Scientist: The target is a cytochrome c domain-containing protein from Myxococcia.

Target sequence: MLLLPTMSNLAKADPEPKRPPPEAYALHCSGCHRLDGRGIPGIAPDLREIGVLLDVDGGRDYLGRVPGVAQAPVGDADLAALLNWVLTEIAHAPPDPAYTAREIAKLRAHPLRDPLAARRALLDPKP

Starting minibinder: MSEEEREEEIRRKEELGEEVLTRRLEKFIRTMEYYLDRGVKAEKYLEEYAENLVEVAEKYFSEDPELREKVLERYGRRMAEESERVLRRWRRRQ

The two are predicted to dock like this:
């Protein structure tokens, strides 16, 4: 009886709540990309069209290194889940394999210095 | 799902909506001069935020039209007050 309340010793420290990706998107991404991912001309690209980046060399790395992603104020696992969700649900291009926390940690450690030029090089092949 | 669980889900959704709106206003104000310096017209910038505000209010306050209206009035007023302050500061630099 004495330690019935302390039988909760297996819950000494609750893990940080994992925020579901749609909520994380609303909080961290939709201010610039809107709730449906359509973006804002001249300000934020249309996320519904970024799936093509998964088909080009360097595109997978780019998506984890762009400053808006790499510097988001969320942990690596939450960021991987968020990016997988965006690509699957907004861009309709699920990454294969899915991003993992480990991959994201490596990519976000080196944010792109010129993401506009990097995106242009990936999406606009020379004629 | 019990009525208590349903009410809690609604409350959590509305709390998230407030958090989203707060972050959007902070970012909107923080980045306004940056876009003005790059030639974005103040009217266009304000219109984009107003549309964004309505979008969030409709999504996260769908269950309480009276609260939704109060939220829109509050964040709309904050937007107007803060943006006017930024515009005056920006114009003095020109």
């Amino acid at each position: 009886m004495l330690l019935l309340p302390t039988m909760s010793n297996l819950a000494k420290a609750d893990p940080e709540p994992k925020r579901p990706p749609p909520e994380a998107y609303a909080l961290h991404c939709s201010g610039c990309h809107r709730l449906d991912g359509r973006g804002i001309p001249g300000i934020a690209p249309d996320l519904r069209e970024i799936g093509v980046l998964l088909d080009v060399d360097g595109g997978r790395d780019y998506l984890g290194r762009v400053p808006g992603v790499a510097q988001a104020p969320v942990g690596d696992a939450d960021l991987a889940a968020l990016l997988n969700w965006v690509l699957t649900e907004i861009a309709h291009a699920p990454p294969d394999p899915a991003y993992t926390a480990r991959e994201i940690a490596k990519l976000r450690a080196h944010p792109l210095r010129d993401p506009l030029a990097a995106r242009r090089a990936l999406l606009d092949p020379k004629p | 799902m019990s009525e208590e669980e349903r009410e809690e889900e609604i409350r959590r959704k509305e709390e998230l909506g407030e958090e989203v709106l707060t972050r959007r206003l902070e970012k909107f104000i923080r980045t306004m001069e940056y876009y003005l310096d790059r030639g974005v017209k103040a009217e266009k910038y304000l219109e984009e935020y107003a549309e964004n505000l309505v979008e969030v209010a409709e999504k996260y306050f769908s269950e309480d039209p009276e609260l939704r209206e109060k939220v829109l009035e509050r964040y709309g007023r904050r937007m107007a007050e803060e943006s006017e302050r930024v515009l005056r500061r920006w114009r003095r630099r020109q």

All structures here are models, so every effect on binding is a prediction rather than a measurement.

What does Y35H do, in the binder's first helix?

Colleague: Predicted binding is improved, and this becomes the working design. Tyr35 rests against Ile43 in a target loop, and His35 keeps that contact. The smaller ring may suit the spot better, but the contacts alone don't explain the gain.

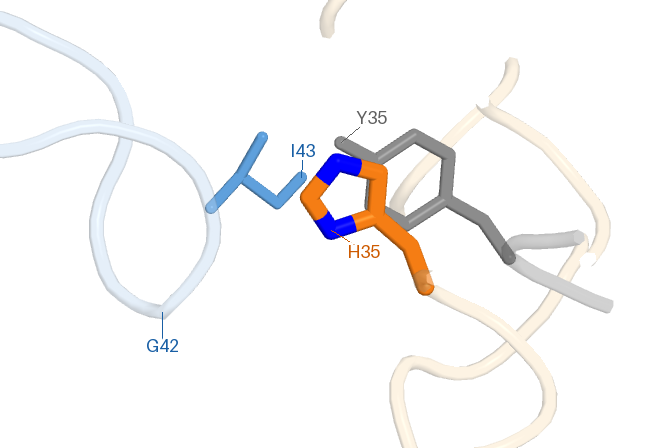
Y35H beside target Gly42 and Ile43, with the old side chain gray, the new one orange and target residues blue. Dashes in these pictures mark polar contacts in a single prediction; the text follows the consensus of the predictions, so the two can differ.

Scientist: What about L16N in the first helix with E48K in the second?

Colleague: Predicted binding is greatly reduced, so neither edit stays. Leu16 lies against target Glu23 and Leu27, while Glu48 forms a salt bridge with target Arg34 and touches Ile40. The candidate has no reliable docked arrangement. Losing a hydrophobic contact or putting lysine near arginine could each be responsible.

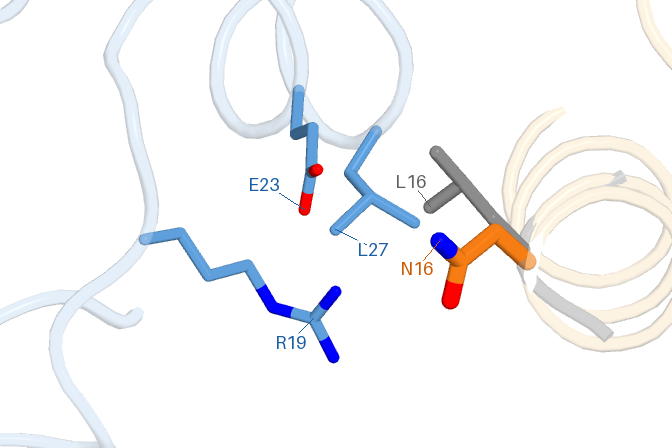
L16N, overlaid on the earlier pose, near target Arg19, Glu23 and Leu27.

Scientist: And K13M with H35Y, both in the first helix?

Colleague: That pair reduces predicted binding, and we keep the working design. Neither lysine nor methionine at 13 makes lasting contact with the target, and Tyr35 meets target Ile43 as histidine does. The result agrees with the earlier preference for histidine, though K13M may contribute.

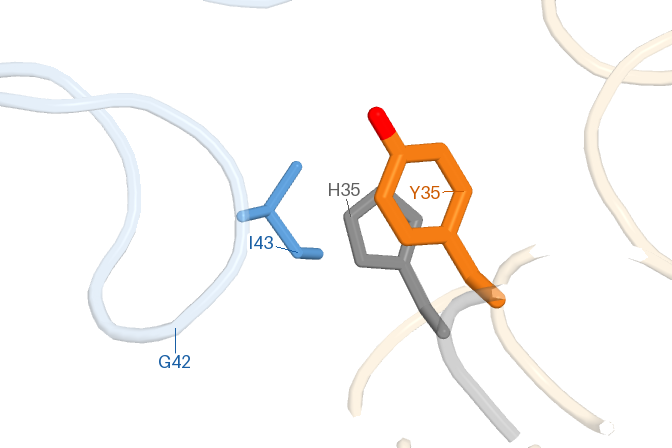
H35Y beside target Gly42 and Ile43.

Scientist: How does V20G fare, in the same helix?

Colleague: Predicted binding is reduced, so valine stays. Val20 sits against Ala26 and Leu27 on a target helix, and with glycine the binder cannot be placed reliably. Glycine offers no side chain to cover that hydrophobic patch and tends to loosen helices, either of which could matter.

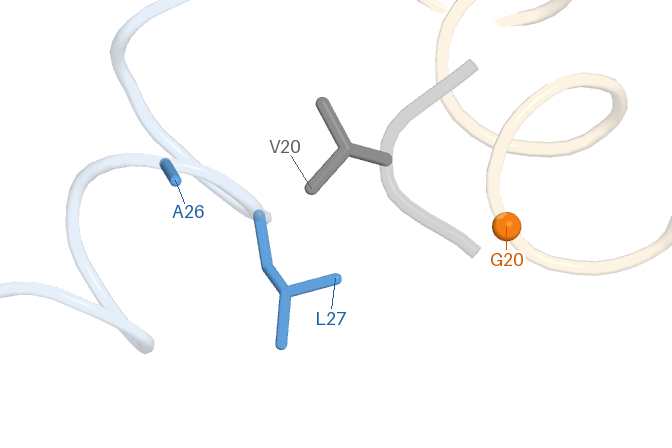
V20G, overlaid on the earlier pose, near target Ala26 and Leu27.

Scientist: What happens with N52W, in the second helix?

Colleague: It greatly improves predicted binding and joins the working design. Asn52 hydrogen-bonds to the backbone of target Ser30 and Gly31 and touches Arg34. Trp52 lies against Ser30 and Gly31, with hydrogen bonding to Ser30, including its backbone. Binder Arg24 gives up its own bonds to that serine. Tryptophan probably suits these small residues because it combines a broad, flat surface with a hydrogen-bond donor.

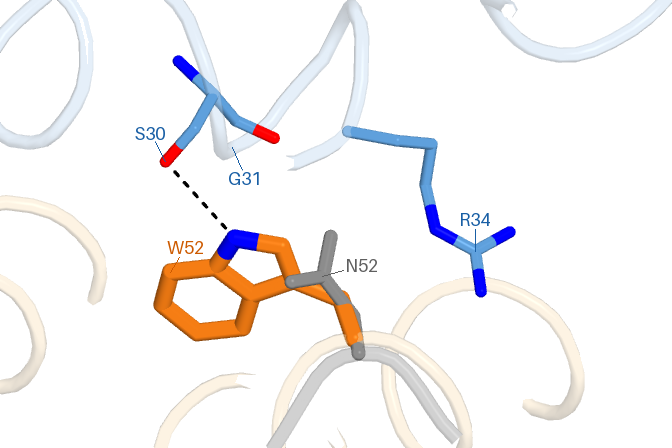
N52W with target Ser30, Gly31 and Arg34.

Scientist: Suppose we combine E19T in the first helix with Y60F in the second?

Colleague: Predicted binding is sharply reduced, and both are dropped. Thr19 still touches target Leu27 but lacks Glu19's salt bridge to target Arg19. Phe60 sits more firmly against target Ala26 than tyrosine does. Binder Arg23 gains a salt bridge to target Glu16 but leaves His28, and binder Leu16 loses target Leu27. The missing charge is a plausible cause, although the edits aren't separated.

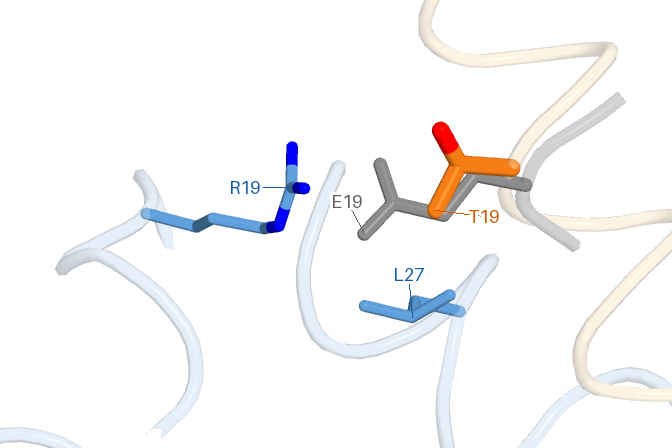
E19T near target Arg19 and Leu27.

Scientist: What does K59E do, in the second helix?

Colleague: It reduces predicted binding, so Lys59 remains. Both side chains touch target Leu35, but binder Trp52 loses its close fit against target Ser30. The charge reversal may disturb how the helix sits, though the local contact doesn't show why.

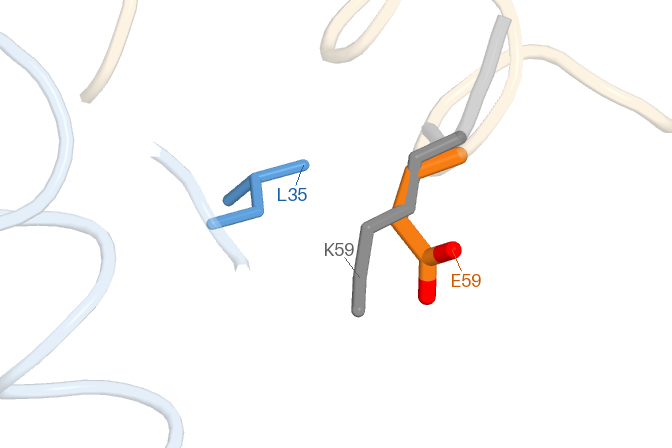
K59E beside target Leu35.

Scientist: And R38L in the first helix with W52S?

Colleague: Predicted binding is reduced, and the working design stands. Binder Arg38 only grazes target Leu116, and leucine makes no lasting contact. Ser52 just brushes target Gly31, losing tryptophan's coverage and bonds to Ser30. New interactions from binder Arg23, Arg24 and Glu55 to target Glu16, Ser30 and Leu35, respectively, don't compensate. Losing the large ring is the likelier cause.

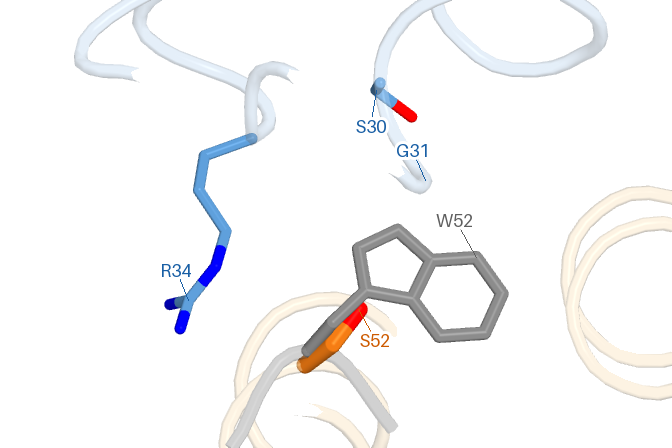
W52S with target Ser30, Gly31 and Arg34.

Scientist: How about R24M in the first helix and E55I in the second?

Colleague: Together they greatly reduce predicted binding, so neither is kept. Met24 loses arginine's contact with target Gly31. Glu55 forms salt bridges with target Arg34 and Arg38, whereas Ile55 merely skims Leu35. Binder Glu51 also loses its bridge to Arg34, and Trp52 a hydrogen bond to target Ser30. Leaving those arginines without acidic partners probably contributes.

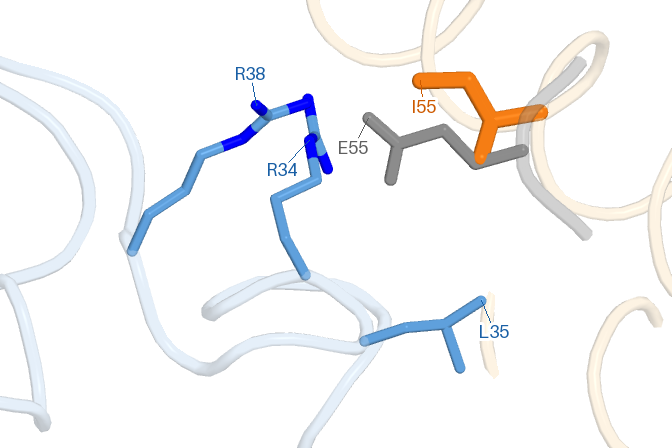
E55I near target Arg34, Leu35 and Arg38.

Scientist: What about E48V by itself?

Colleague: Predicted binding is reduced, and Glu48 stays for now. Valine keeps the contact with target Ile40 but cannot form the salt bridge to Arg34. That loss may matter, as may valine's branched shape, which is poorly suited to helices.

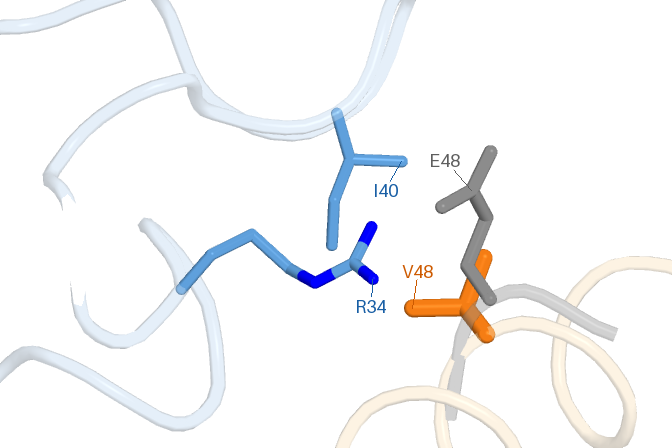
E48V near target Arg34 and Ile40.

Scientist: And V20I with E55Y?

Colleague: Predicted binding is strongly reduced, so we carry neither forward. No dependable pose emerges. Isoleucine might crowd valine's place against target Ala26 and Leu27, while tyrosine lacks the charge that pairs Glu55 with target Arg34 and Arg38. Either could explain it.

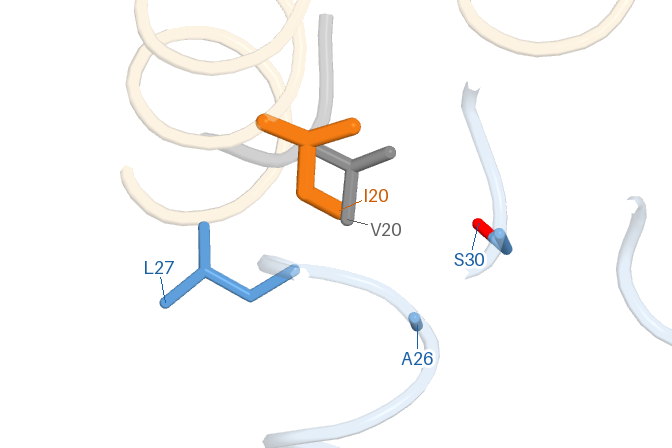
V20I near target Ala26, Leu27 and Ser30.

Scientist: What does E19L do alone?

Colleague: It reduces predicted binding and is set aside. Leucine still touches target Leu27, but the salt bridge to target Arg19 disappears, as does binder Arg23's contact with target His28. As with threonine, keeping the Leu27 contact seems insufficient without the negative charge.

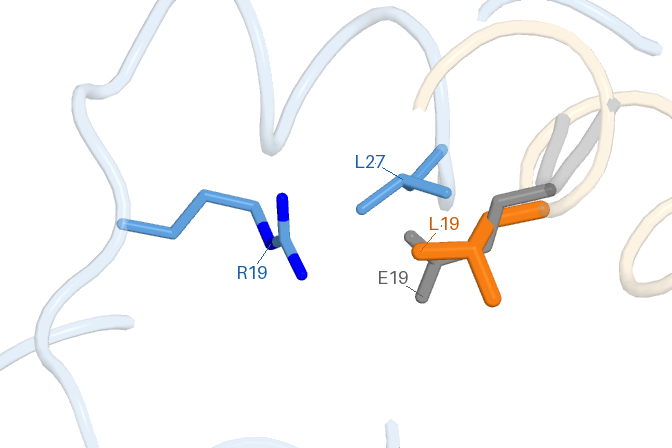
E19L near target Arg19 and Leu27.

Scientist: How do L16W and H35L fare together?

Colleague: Predicted binding is greatly reduced, and the working design holds. These edits alter Leu16's contact with target Glu23 and Leu27 and His35's with target Ile43, leaving the binder's placement uncertain. Tryptophan may be too bulky here, or leucine a poor substitute for the histidine ring.

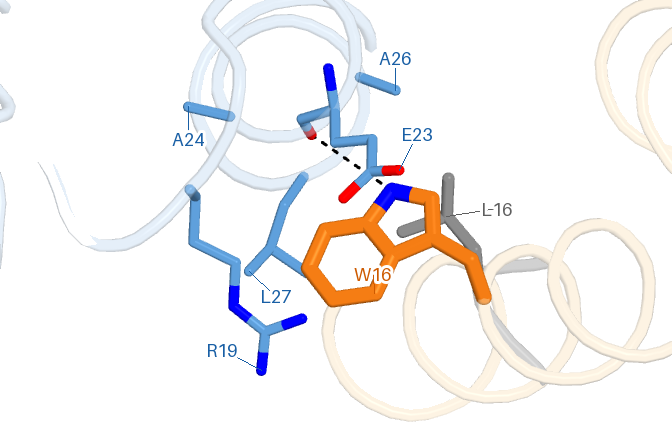
L16W near target Arg19, Glu23, Ala26 and Leu27.

Scientist: And L16N with Y34W, also in the first helix?

Colleague: This candidate greatly reduces predicted binding and isn't kept. It too lacks a trustworthy pose. Tyr34 has no lasting target contact in the working design, so suspicion falls on losing Leu16 from target Glu23 and Leu27. Every replacement of Leu16 has fared badly, though always alongside another edit.

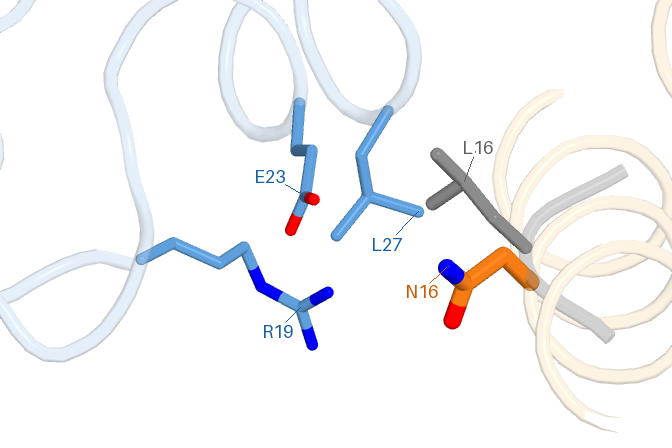
L16N near target Arg19, Glu23 and Leu27.

Scientist: What about E8R with F28Q, both in the first helix?

Colleague: Predicted binding is improved, and both enter the working design. Neither position touches the target consistently, before or after, so contacts don't explain this. A shift in overall charge or in the helix's behavior is possible, but neither edit can be credited alone.

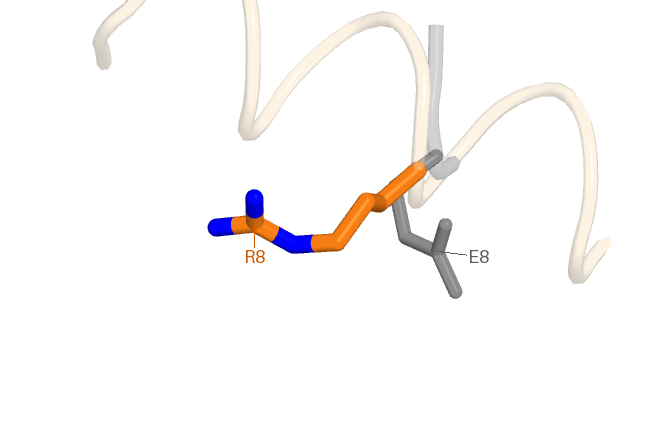
E8R, with no target residue close enough to be drawn.

Scientist: What happens with E19D?

Colleague: Predicted binding is essentially unchanged, and we retain Glu19. The shorter aspartate only just reaches target Arg19 and Leu27, yet it avoids the decline seen with leucine. That suggests a negative charge near the arginine matters more than a fully formed salt bridge.

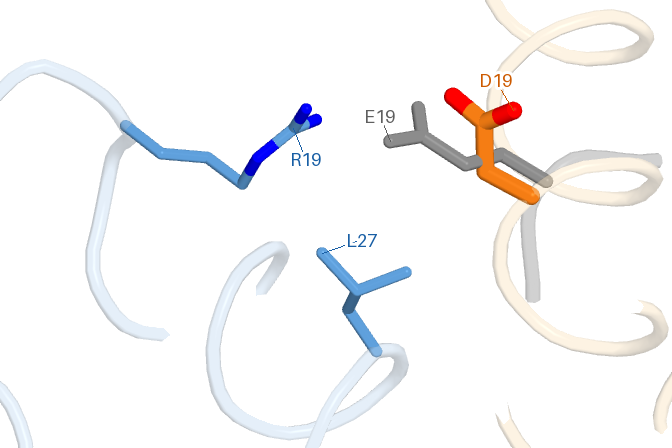
E19D near target Arg19 and Leu27.

Scientist: And R24N with E48A?

Colleague: The pair improves predicted binding and becomes part of the working design. By now Arg24 only brushes target Gly31. Asn24 sits against it and hydrogen-bonds to the backbone of target Ala26, Leu27 and Gly31, a role that suits a short amide. Binder Gln28 now touches Gly31 too, while binder Arg23 leaves Leu27. Ala48 keeps the contact with target Ile40 but loses the Arg34 salt bridge, so that bridge is dispensable here. The new hydrogen bonds may outweigh its loss, or alanine may suit the helix better than valine.

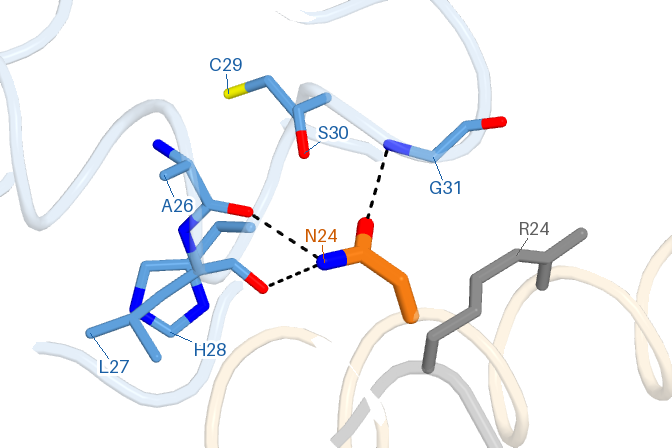
R24N with target residues Ala26 through Gly31.

Scientist: How about Q28H with W52L?

Colleague: Predicted binding is greatly reduced, so both are discarded. Gln28 now hydrogen-bonds to the backbone of target Gly31, which His28 in the binder scarcely reaches. Leu52 touches target Ser30 but loses tryptophan's hydrogen bonds and its contact with Gly31. Binder Asn24 and Lys27 also lose backbone bonds, to target Ala26, Leu27 and His28. A new contact between binder Glu55 and target Leu35 doesn't compensate. These polar contacts seem to depend on one another.

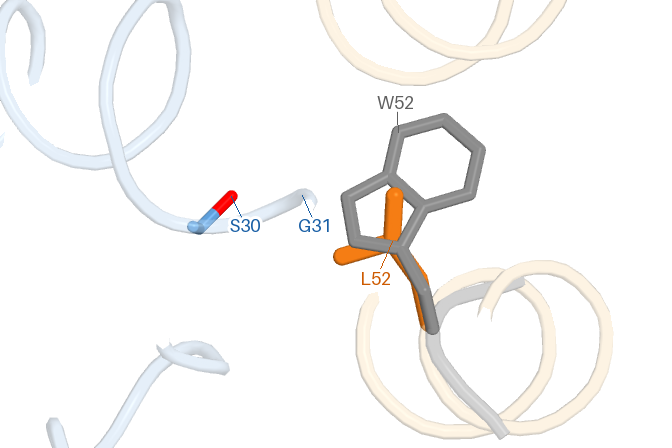
W52L near target Ser30 and Gly31, with the earlier binder overlaid on the new pose.

Scientist: And E51Y with E55R, in the second helix?

Colleague: They reduce predicted binding, and both glutamates stay. Tyr51 lies against target Arg34 in place of a salt bridge. Arg55 loses the bridges to target Arg34 and Arg38 and only grazes Leu35. Removing two acids and adding a positive charge probably suits this basic loop poorly.

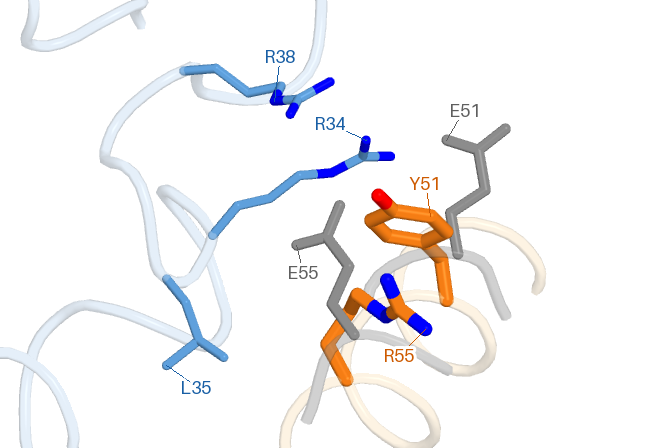
E55R and E51Y near target Arg34, Leu35 and Arg38.

Scientist: Which design comes out best overall?

Colleague: The working design carrying E8R, R24N, F28Q, Y35H, E48A and N52W. Its predicted binding is greatly improved over the start, and its interface is modeled with confidence.

Final sequence: MSEEEREREIRRKEELGEEVLTRNLEKQIRTMEYHLDRGVKAEKYLEAYAEWLVEVAEKYFSEDPELREKVLERYGRRMAEESERVLRRWRRRQ

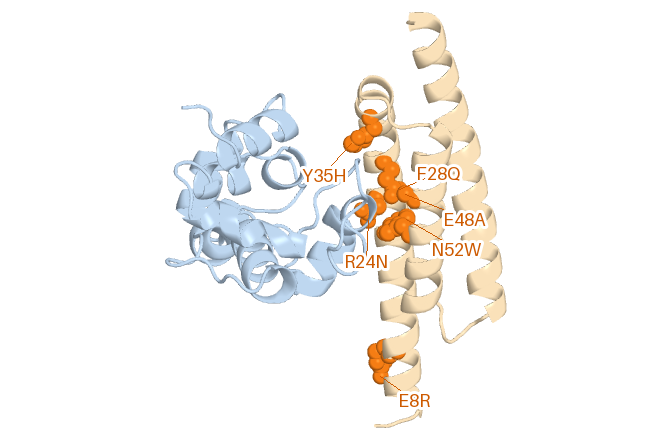
The final complex, with the target pale blue, the binder pale orange and side chains that differ from the start as orange spheres.

Scientist: So what does this target want from a binder?

Colleague: The predictions favor a mix of hydrophobic cover, hydrogen bonds and matched charges. Around target Ala26 and Leu27, they favor modest hydrophobic side chains, the binder's Leu16 and Val20. Along the target backbone from Ala26 to Gly31, they favor polar partners, Asn24, Lys27 and Gln28, together with Trp52 covering Ser30 and Gly31. That tryptophan gives the clearest predicted gain from a single edit.

The target's arginines are best met by acids: glutamate or aspartate at binder position 19 for Arg19, Glu51 for Arg34, and Glu55 for both Arg34 and Arg38. At target Ile43, binder His35 is preferred to tyrosine. Alanine at 48 can serve against target Ile40, at least alongside Asn24, and Lys59 is preferred to glutamate beside target Leu35.

The predictions argue against glycine at 20, a neutral side chain at 19, valine at 48 and smaller replacements for Trp52. They also discourage replacing Leu16 or Glu55, although that evidence comes only from paired edits.